Scientist: The target is a putative bacterial antibiotic biosynthesis monooxygenase: MPDDSEPMSGYNGGYVDTKILVTLNMIVRPERRSDLLGAMRGILEPSRVERGCLSYRLYQEVQDENAFVLLEEWKTQKDLESHIRTDNQRQLLAIMDLLSEQYEVKFNTVSHTSGMELIENVLKRVGPR

The starting nanobody, numbered sequentially along its chain, is: QVQLVESGGGLVQPGGSLRLSCAASGFEIKDNVMTWVRQAPGKGPEWIAVILIKGIIFRTDSTKGRFTISRDNAKNTLYLQMTSLKPEDTALYYCAKGNIYNGKLRIEYRGPGTQVTVSS

Predicted complex (target, then binder):
Amino acid sequence: MPDDSEPMSGYNGGYVDTKILVTLNMIVRPERRSDLLGAMRGILEPSRVERGCLSYRLYQEVQDENAFVLLEEWKTQKDLESHIRTDNQRQLLAIMDLLSEQYEVKFNTVSHTSGMELIENVLKRVGPR
Amino acid sequence: QVQLVESGGGLVQPGGSLRLSCAASGFEIKDNVMTWVRQAPGKGPEWIAVILIKGIIFRTDSTKGRFTISRDNAKNTLYLQMTSLKPEDTALYYCAKGNIYNGKLRIEYRGPGTQVTVSS
């Protein structure tokens, strides 16, 4: 850990040009589920090739076939804002609005990403039995 | 029976204002995606503004924020407030109800339209 006697070079870089993680959770009307799936085919690939799109994937919940999450990753805030102005985003908003009983979108600025080392480090610790 | 009837068009001088109305019957505007579209002579249709079920609004950039869509759910009526009108705004304006067809948002029903003519 850095101590408070020495500021780290580039310490504020964690938020500059940082990845944005977007989660869009949807509960679709059961009778409109196939319409959602058909509509999303036309949106997924064009979005994936946009500038700064690192990932754009639709997932369905195993325990509720009407529950979906669209998981997006954008390289920068500016790339996300450009995406938001596109016809694809307008289509997505209209699809969500027309087909979903409820939905929630969250925009998350990613300050740090860890991999398997987090799990490995936790498992190395010996605790009371 | 679904029906959309537009009104409020007419002849107006540049810089003027108009408010277009679209009376709907046979369905509830509050439960649908609604849009205004215009078609100028010799041109294809151009969407102007969309209002979503939850009230989110999109507007085409070409009007530079001069046109505003709104609705009165109790009267089942859609509106387009037009300001700072220019000759290039001359067109037939119609309202439309949208739905998803073949994976895209498309016009399901439209009205006959109301003519807007901007001329000095």
């Amino acid at each position: 850990m850095p101590d408070d006697s020495e500021p780290m070079s580039g310490y504020n870089g964690g938020y500059v040009d940082t990845k944005i993680l977007v989660t869009l959770n949807m509960i679709v009307r059961p009778e409109r589920r196939s319409d959602l799936l058909g509509a999303m085919r036309g949106i997924l690939e064009p979005s994936r090739v946009e500038r700064g799109c690192l990932s754009y994937r639709l997932y369905q919940e195993v325990q509720d076939e009407n529950a979906f999450v669209l998981l997006e990753e954008w390289k920068t805030q500016k790339d996300l804002e450009s995406h938001i102005r596109t016809d694809n985003q307008r289509q997505l908003l209209a699809i969500m609005d027309l087909l979903s009983e409820q939905y929630e979108v969250k925009f998350n600025t990613v300050s740090h990403t860890s991999g398997m080392e987090l799990i490995e480090n936790v498992l190395k610790r010996v605790g009371p039995r | 029976q679904v029906q959309l009837v537009e009104s409020g068009g007419g002849l107006v001088q540049p810089g003027g204002s108009l408010r277009l109305s679209c009376a709907a019957s046979g369905f509830e505007i509050k439960d649908n995606v609604m849009t205004w579209v215009r078609q100028a002579p010799g041109k294809g249709p151009e969407w102007i503004a969309v209002i979503l079920i939850k009230g989110i609004i999109f507007r085409t950039d070409s009007t530079k924020g001069r046109f505003t869509i709104s609705r009165d759910n109790a009267k089942n009526t859609l509106y387009l407030q037009m300001t700072s009108l220019k000759p290039e705004d001359t067109a037939l304006y119609y309202c439309a109800k949208g739905n998803i067809y073949n994976g895209k948002l498309r016009i399901e029903y439209r009205g006959p339209g109301t003519q807007v003519t901007v001329s000095s």

Every structure and binding effect we discuss is computed rather than measured.

The first candidate combines I53R, K54N and R59I in CDR2 with L105Y in CDR3. The backbones of binder I53 and K54 hydrogen-bond to target D97, with I53 resting against target D97 and L98, and K54 against target Y103. The other two make only glancing contact. Do these mutations loosen the hold?

Colleague: Yes, the predicted hold is reduced, and no reliable pose emerges. Replacing a hydrophobic isoleucine with charged arginine beside target L98 may be costly, but the mutations cannot be judged separately.

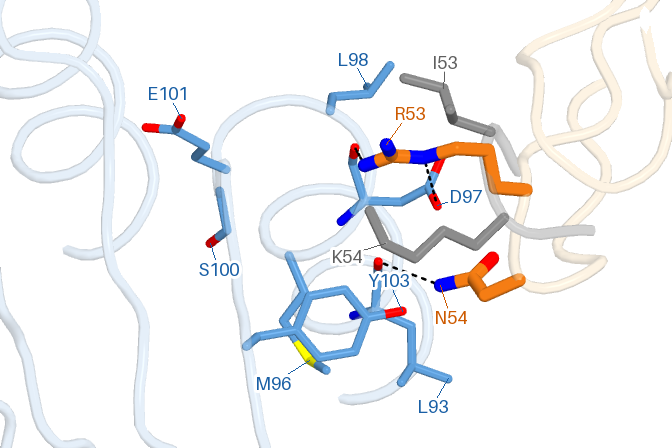
Binder I53R and K54N near target D97, L98 and Y103, with old side chains gray, new ones orange and target residues blue. Throughout, dashed lines are the polar contacts of just the one model drawn; some don't hold up in repeat predictions, and the text doesn't count them.

Scientist: Next come L52V, I53M, F58T and N99Q. Binder L52, I53 and F58 together cover the target helix at R90, L93, A94, D97 and L98, while N99 in CDR3 hydrogen-bonds to target R32. Is this a downgrade from the starting design?

Colleague: Yes, a large predicted downgrade, with no dependable placement on the target. Valine and threonine are smaller than the residues they replace and may leave the helix poorly covered.

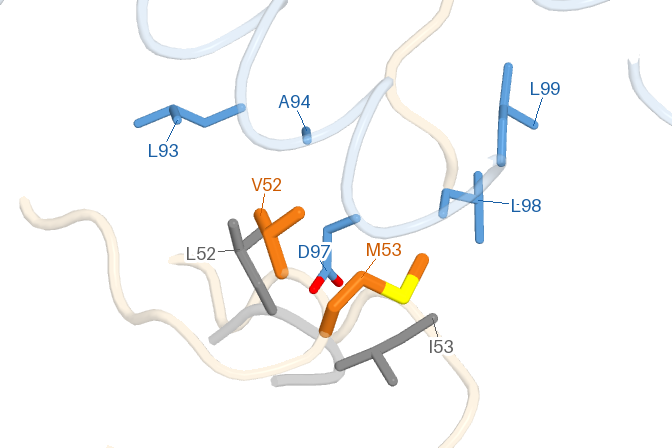
Binder L52V and I53M overlaid on the earlier pose, beside target L93, A94, D97 and L98.

Scientist: Consider K54R with G103F. Binder K54 contacts target D97 and Y103, and G103 in CDR3 only brushes target G38 and A39. Is it correct that this candidate outperforms the starting design?

Colleague: Correct, it is predicted to bind better and becomes the best design so far. Binder R54 keeps the lysine's contacts, adding a salt bridge to target D97 and hydrogen bonds to the target backbone at D97, S100 and E101. Binder F103 lies against target G38. Both may help, since arginine can donate hydrogen bonds in several directions, and a glycine in a helix leaves room for a ring.

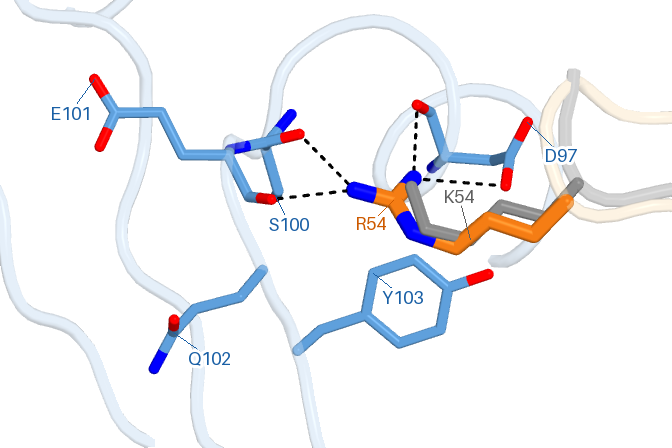
Binder K54R with target D97, S100, E101 and Y103.

Scientist: What about I53N with I100S? Binder I53 leans on target D97 and L98, and I100 in CDR3 sits among target D35, I95, L98 and L99. Does the pair weaken the hold?

Colleague: Yes, the modelled hold is much weaker and the pose is uncertain. Small polar side chains probably cannot replace the isoleucines on this largely hydrophobic patch.

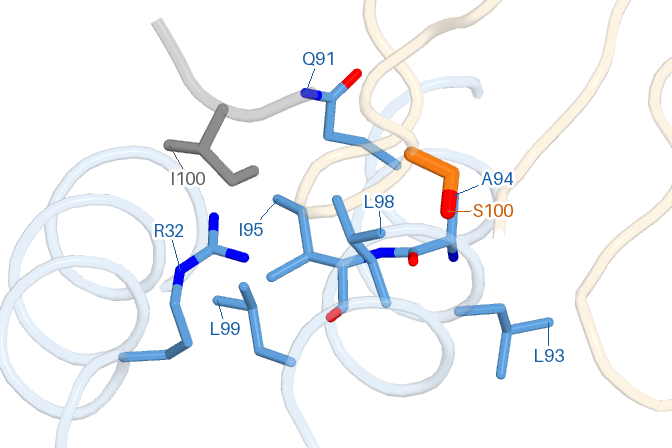
Binder I100S overlaid on the earlier pose, near target I95, L98 and L99.

Scientist: Another candidate pairs I56L with I100Y. Binder I56 in CDR2 grazes target Y103, and binder I100 occupies that same patch. Should it count as a downgrade from the best design so far?

Colleague: Yes, a steep one in the predictions, with no trustworthy contacts to read. Tyrosine may be too bulky for the space by target I95 and L99, although its effect is not isolated.

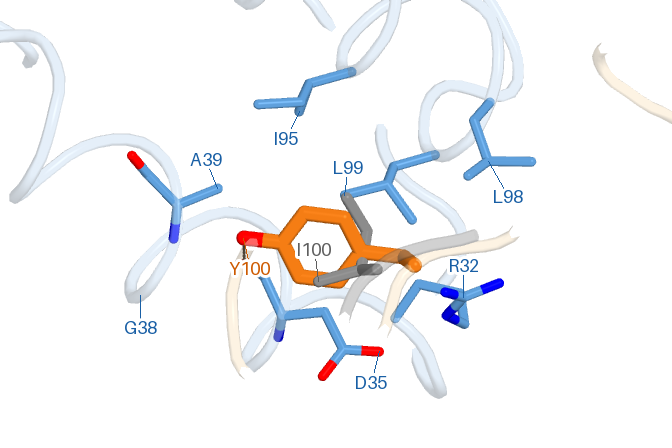
Binder I100Y among target D35, I95, L98 and L99.

Scientist: Take L52Y and F58V. Binder L52 rests on target L93, A94 and D97, and F58 on target R90 and L93. Does this outperform the best design so far?

Colleague: No, predicted performance is on par, so neither is kept. Binder Y52 preserves the leucine's contacts and hydrogen-bonds to the backbone of target R90, while V58 keeps target R90 but loses L93. Elsewhere, CDR3 gains packing on target A94, but binder I53 leaves target L98 and binder N99 loses its hydrogen bond. Gains and losses may cancel.

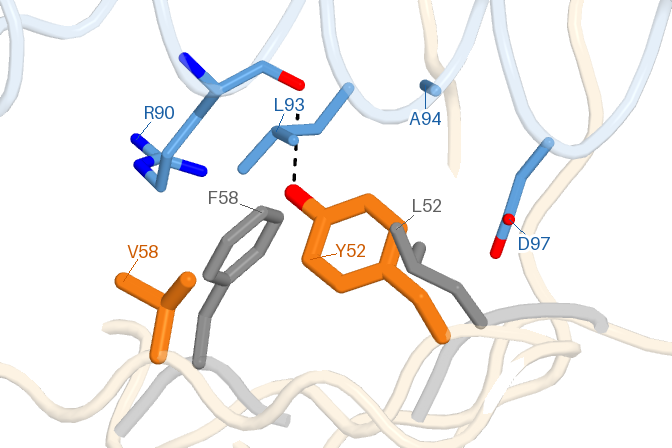
Binder L52Y and F58V along target R90, L93, A94 and D97.

Scientist: In CDR3, N99R and F103Y replace the hydrogen-bond partner of target R32 and the ring on target G38. Do they reduce the hold?

Colleague: Yes, the computed hold is reduced. Binder Y103 covers target G38 and A39, but R99 loses the hydrogen bond and merely skims target L98. That loss, along with a positive charge placed near target R32, could explain it.

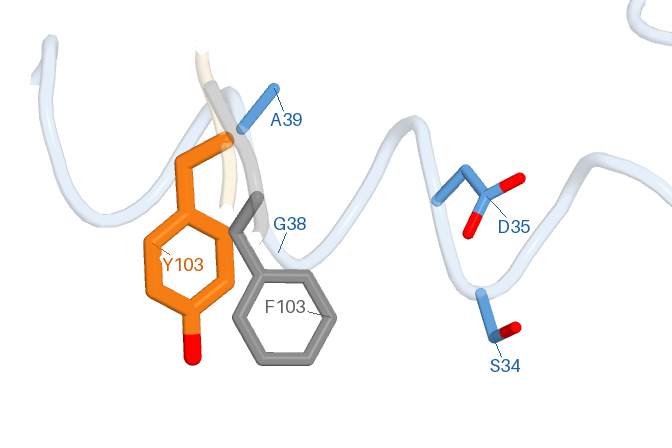
Binder F103Y beside target D35, G38 and A39.

Scientist: Now I53M with R54Y. Binder I53 and R54 both grip target D97, and the arginine also reaches target S100, E101 and Y103. Is this a downgrade?

Colleague: Yes, a predicted downgrade, and the nanobody sits differently. Binder M53 meets target D87 and Q91, while Y54 hydrogen-bonds to target N88 and Q91. Tyrosine cannot form the salt bridge, which may release the loop from target D97.

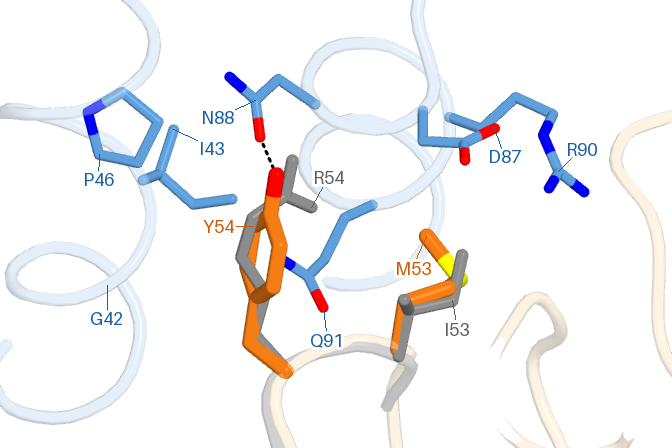
Binder R54Y and I53M with the old binder overlaid, near target D87, N88 and Q91.

Scientist: Then there are V33M and L105Q. Binder V33 in CDR1 presses on target L98, and L105 lightly touches target Q91, A94, I95 and L98. Is it correct that this candidate binds better?

Colleague: No, it is predicted to underperform badly and has no settled pose. A longer methionine may crowd target L98, and polar glutamine may suit its mostly hydrophobic neighbours poorly.

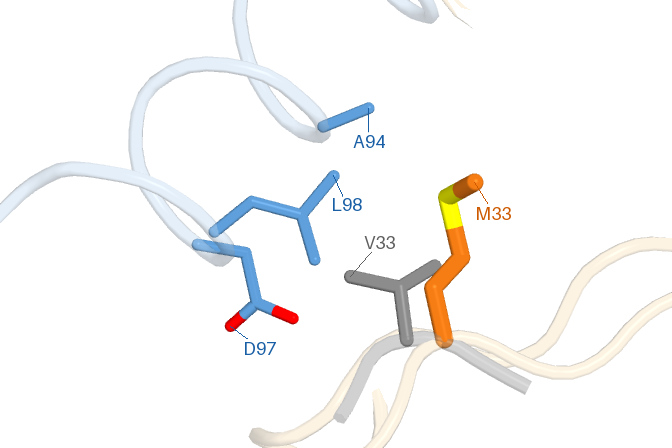
Binder V33M near target A94, D97 and L98.

Scientist: Consider L52P, I56T, F58V and G98P. Binder L52 and F58 share target L93, while I56 grazes target Y103 and G98 in CDR3 grazes target L98. Does the hold suffer?

Colleague: Yes, the predicted hold is reduced. Binder P52 retains only target D97, and V58 only target R90. Binder T56 and P98 make no lasting contact, and I53 slips off target L98. Thinner hydrophobic coverage is a likely cause, and the prolines may also distort the loops.

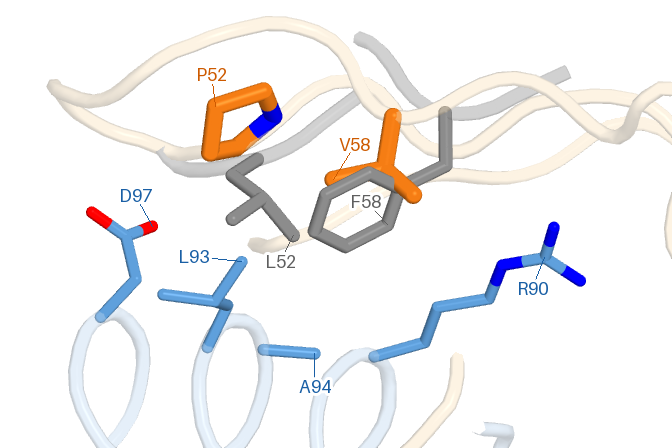
Binder L52P and F58V with target R90, L93, A94 and D97.

Scientist: What of F58Y with G98L? Binder F58 lies against target R90 and L93, and G98 hardly reaches target L98. Should this be considered a downgrade?

Colleague: No, it is a large predicted upgrade and becomes the best design so far. Binder Y58 gives up target L93 but stays on target R90 and hydrogen-bonds to its backbone. Binder D61 gains a salt bridge to that arginine, L105 settles on target I95, and I100 loses target L98. The new leucine has no steady target contact, so any benefit is presumably indirect, perhaps through shaping CDR3. This pair alone cannot show which mutation matters.

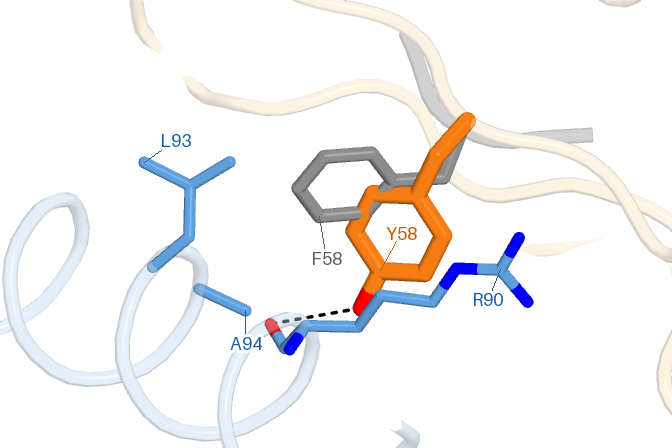
Binder F58Y beside target R90, L93 and A94.

Scientist: Take R54H with L105Y. Binder R54 engages target D97, S100, E101 and Y103, and binder L105 now rests on target I95. Is it correct that this candidate outperforms the best design so far?

Colleague: No, it is predicted to fall far short, and the pose shifts. Binder H54 only lies against target Q91, while binder Y105 packs against target A94 and hydrogen-bonds to target R90 and D97. Binder L52 and I53 lose some packing, and binder D61 loses its salt bridge. Histidine, shorter and mostly uncharged, probably cannot sustain the arginine's network.

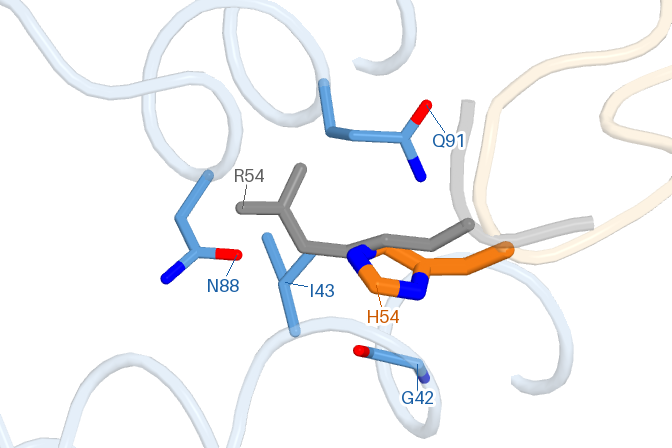
Binder R54H with the old binder overlaid, near target G42, I43, N88 and Q91.

Scientist: Next are E28L and Y58F. Binder E28 in CDR1 has no regular target partner, and binder Y58 hydrogen-bonds to the backbone of target R90. Do these mutations reduce the hold?

Colleague: No, the computed hold is about the same, and neither is carried forward. Binder L28 stays out of contact, while F58 trades the hydrogen bond for renewed packing on target L93. The hydroxyl thus looks dispensable, which suggests G98L drives the gain it shares with F58Y, provided E28L is neutral.

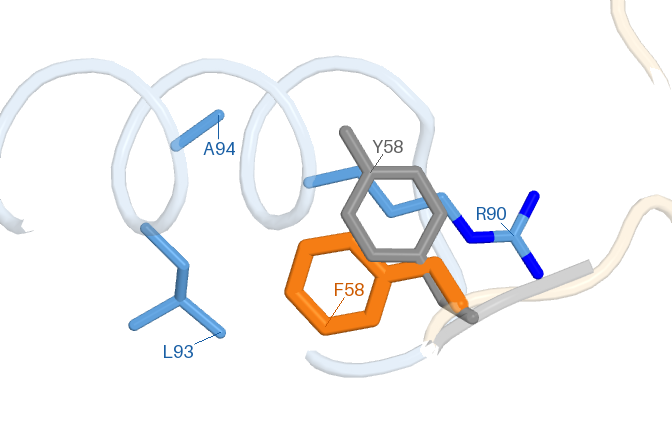
Binder Y58F beside target R90, L93 and A94.

Scientist: Another candidate carries I53L, R59K, N99Y and F103R. Binder I53 contacts target D97 and L98, R59 skims target R90, N99 hydrogen-bonds to target R32, and F103 covers target D35 and G38. Is it a downgrade?

Colleague: Yes, a large predicted one, without a reliable pose. Changing both CDR3 contacts with the helix bearing target R32 and G38 may be costly, but no single mutation can be blamed.

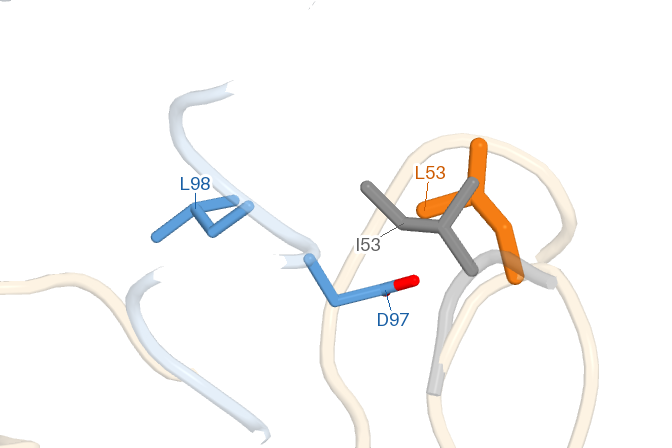
Binder I53L overlaid on the earlier pose, beside target D97 and L98.

Scientist: What about R54H, N99K, I100R and F103Y? Binder R54 holds target D97, N99 meets target R32, I100 sits by target D35, I95 and L99, and F103 by target D35 and G38. Does this candidate bind better?

Colleague: No, it is expected to bind far worse, and its placement is unclear. Besides removing R54, it puts two positive charges near target R32, one on a hydrophobic patch, which is probably unfavorable.

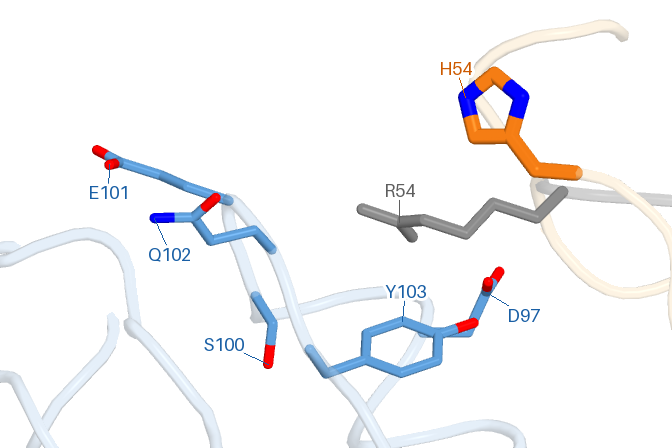
Binder R54H overlaid on the earlier pose, near target D97, S100, E101 and Y103.

Scientist: Consider I56L, Y58F, I100V and R106Q. Binder I56 brushes target L93 and Y103, Y58 engages target R90, and I100 touches target D35, I95 and L99. Binder R106 in CDR3 has no lasting contact. Does the hold weaken?

Colleague: No, the predicted hold is firmer, making this the best design so far. Binder V100 keeps target I95 and L99 but leaves target D35, and binder F58 regains target L93. Binder L56 only grazes that leucine, Q106 stays clear, and D61 loses its salt bridge. Valine may fit more comfortably, but the contacts do not clearly explain the gain.

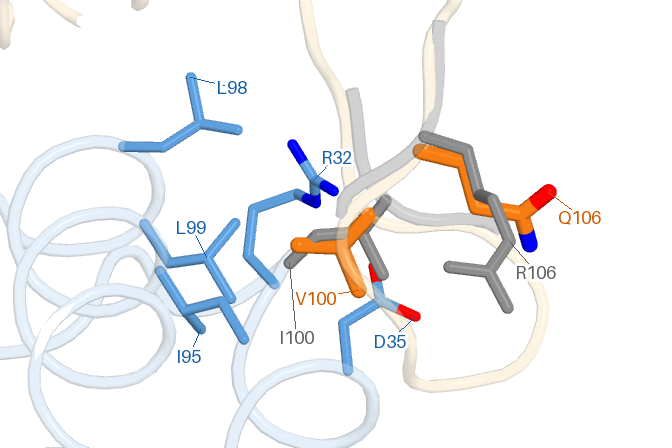
Binder I100V and R106Q with target R32, D35, I95, L98 and L99.

Scientist: Now V33I with R54Y. Binder V33 presses on target L98, and binder R54 keeps its network around target D97, though close to the like charge of target R29. Is this a downgrade?

Colleague: Yes, a severe predicted downgrade, with a different pose. Binder Y54 moves to target D87 and Q91, and I33 scarcely reaches target A94. The other tyrosine at this position also ends up by target Q91, which points to the missing arginine.

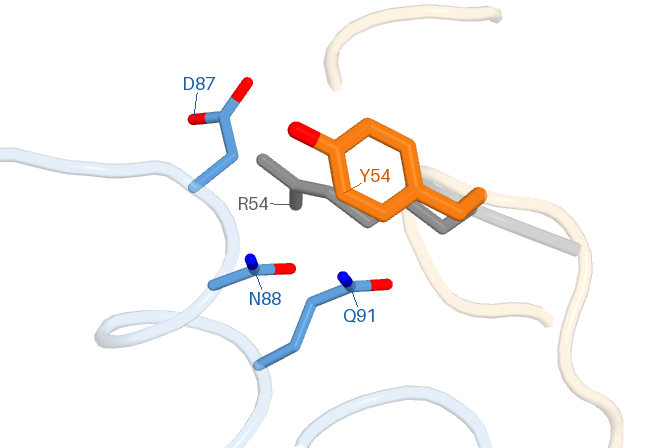
Binder R54Y with the old binder overlaid, near target D87, N88 and Q91.

Scientist: R54M and N99L replace the salt-bridge partner of target D97 and the hydrogen-bond partner of target R32. Does this candidate outperform the best design so far?

Colleague: No, its computed binding is far worse, and the pose changes. Binder M54 lands on target G42, I43 and Q91, while binder L99 finds no steady partner. These nonpolar side chains cannot make the polar links that seem to position the nanobody.

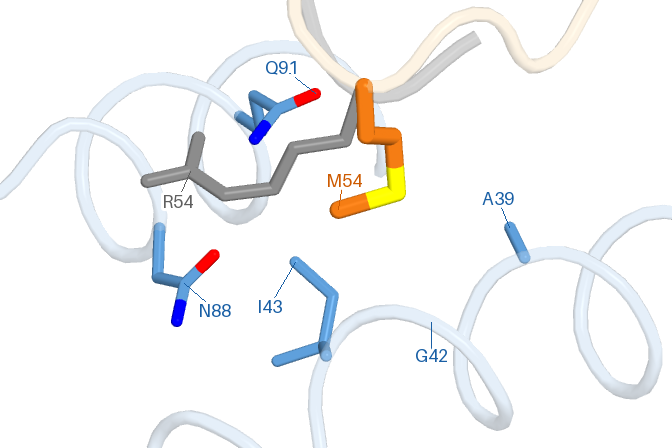
Binder R54M with the old binder overlaid, near target G42, I43 and Q91.

Scientist: Which design is best overall?

Colleague: The one carrying K54R, I56L, G98L, I100V, G103F and R106Q. It is predicted to bind far better than the start, with a confidently modelled interface: QVQLVESGGGLVQPGGSLRLSCAASGFEIKDNVMTWVRQAPGKGPEWIAVILIRGLIFRTDSTKGRFTISRDNAKNTLYLQMTSLKPEDTALYYCAKLNVYNFKLQIEYRGPGTQVTVSS

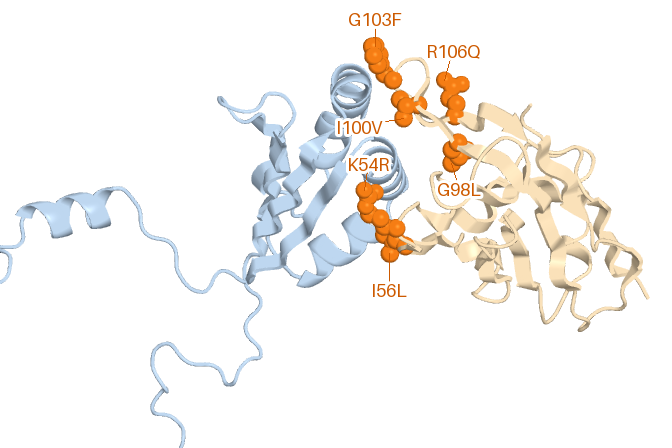
The final complex, with the target pale blue, the binder pale orange and side chains that differ from the start as orange spheres.

Scientist: What does this target want from a binder?

Colleague: The predictions favor arginine at binder position 54, engaging target D97 and the nearby backbone; every candidate replacing it fares worse. They favor hydrophobic cover from target R90 to L99, supplied by binder V33, L52, I53, L105, phenylalanine or tyrosine at 58, and valine or isoleucine at 100. On the neighbouring helix, they favor binder N99 against target R32 and a ring at binder 103 over target G38. Leucine at binder 98 appears to help indirectly.

They disfavor polar, charged or bulky side chains at binder 100, replacing binder I53 or N99, and shrinking binder 52 and 58 together, though each of these lessons comes from combined mutations.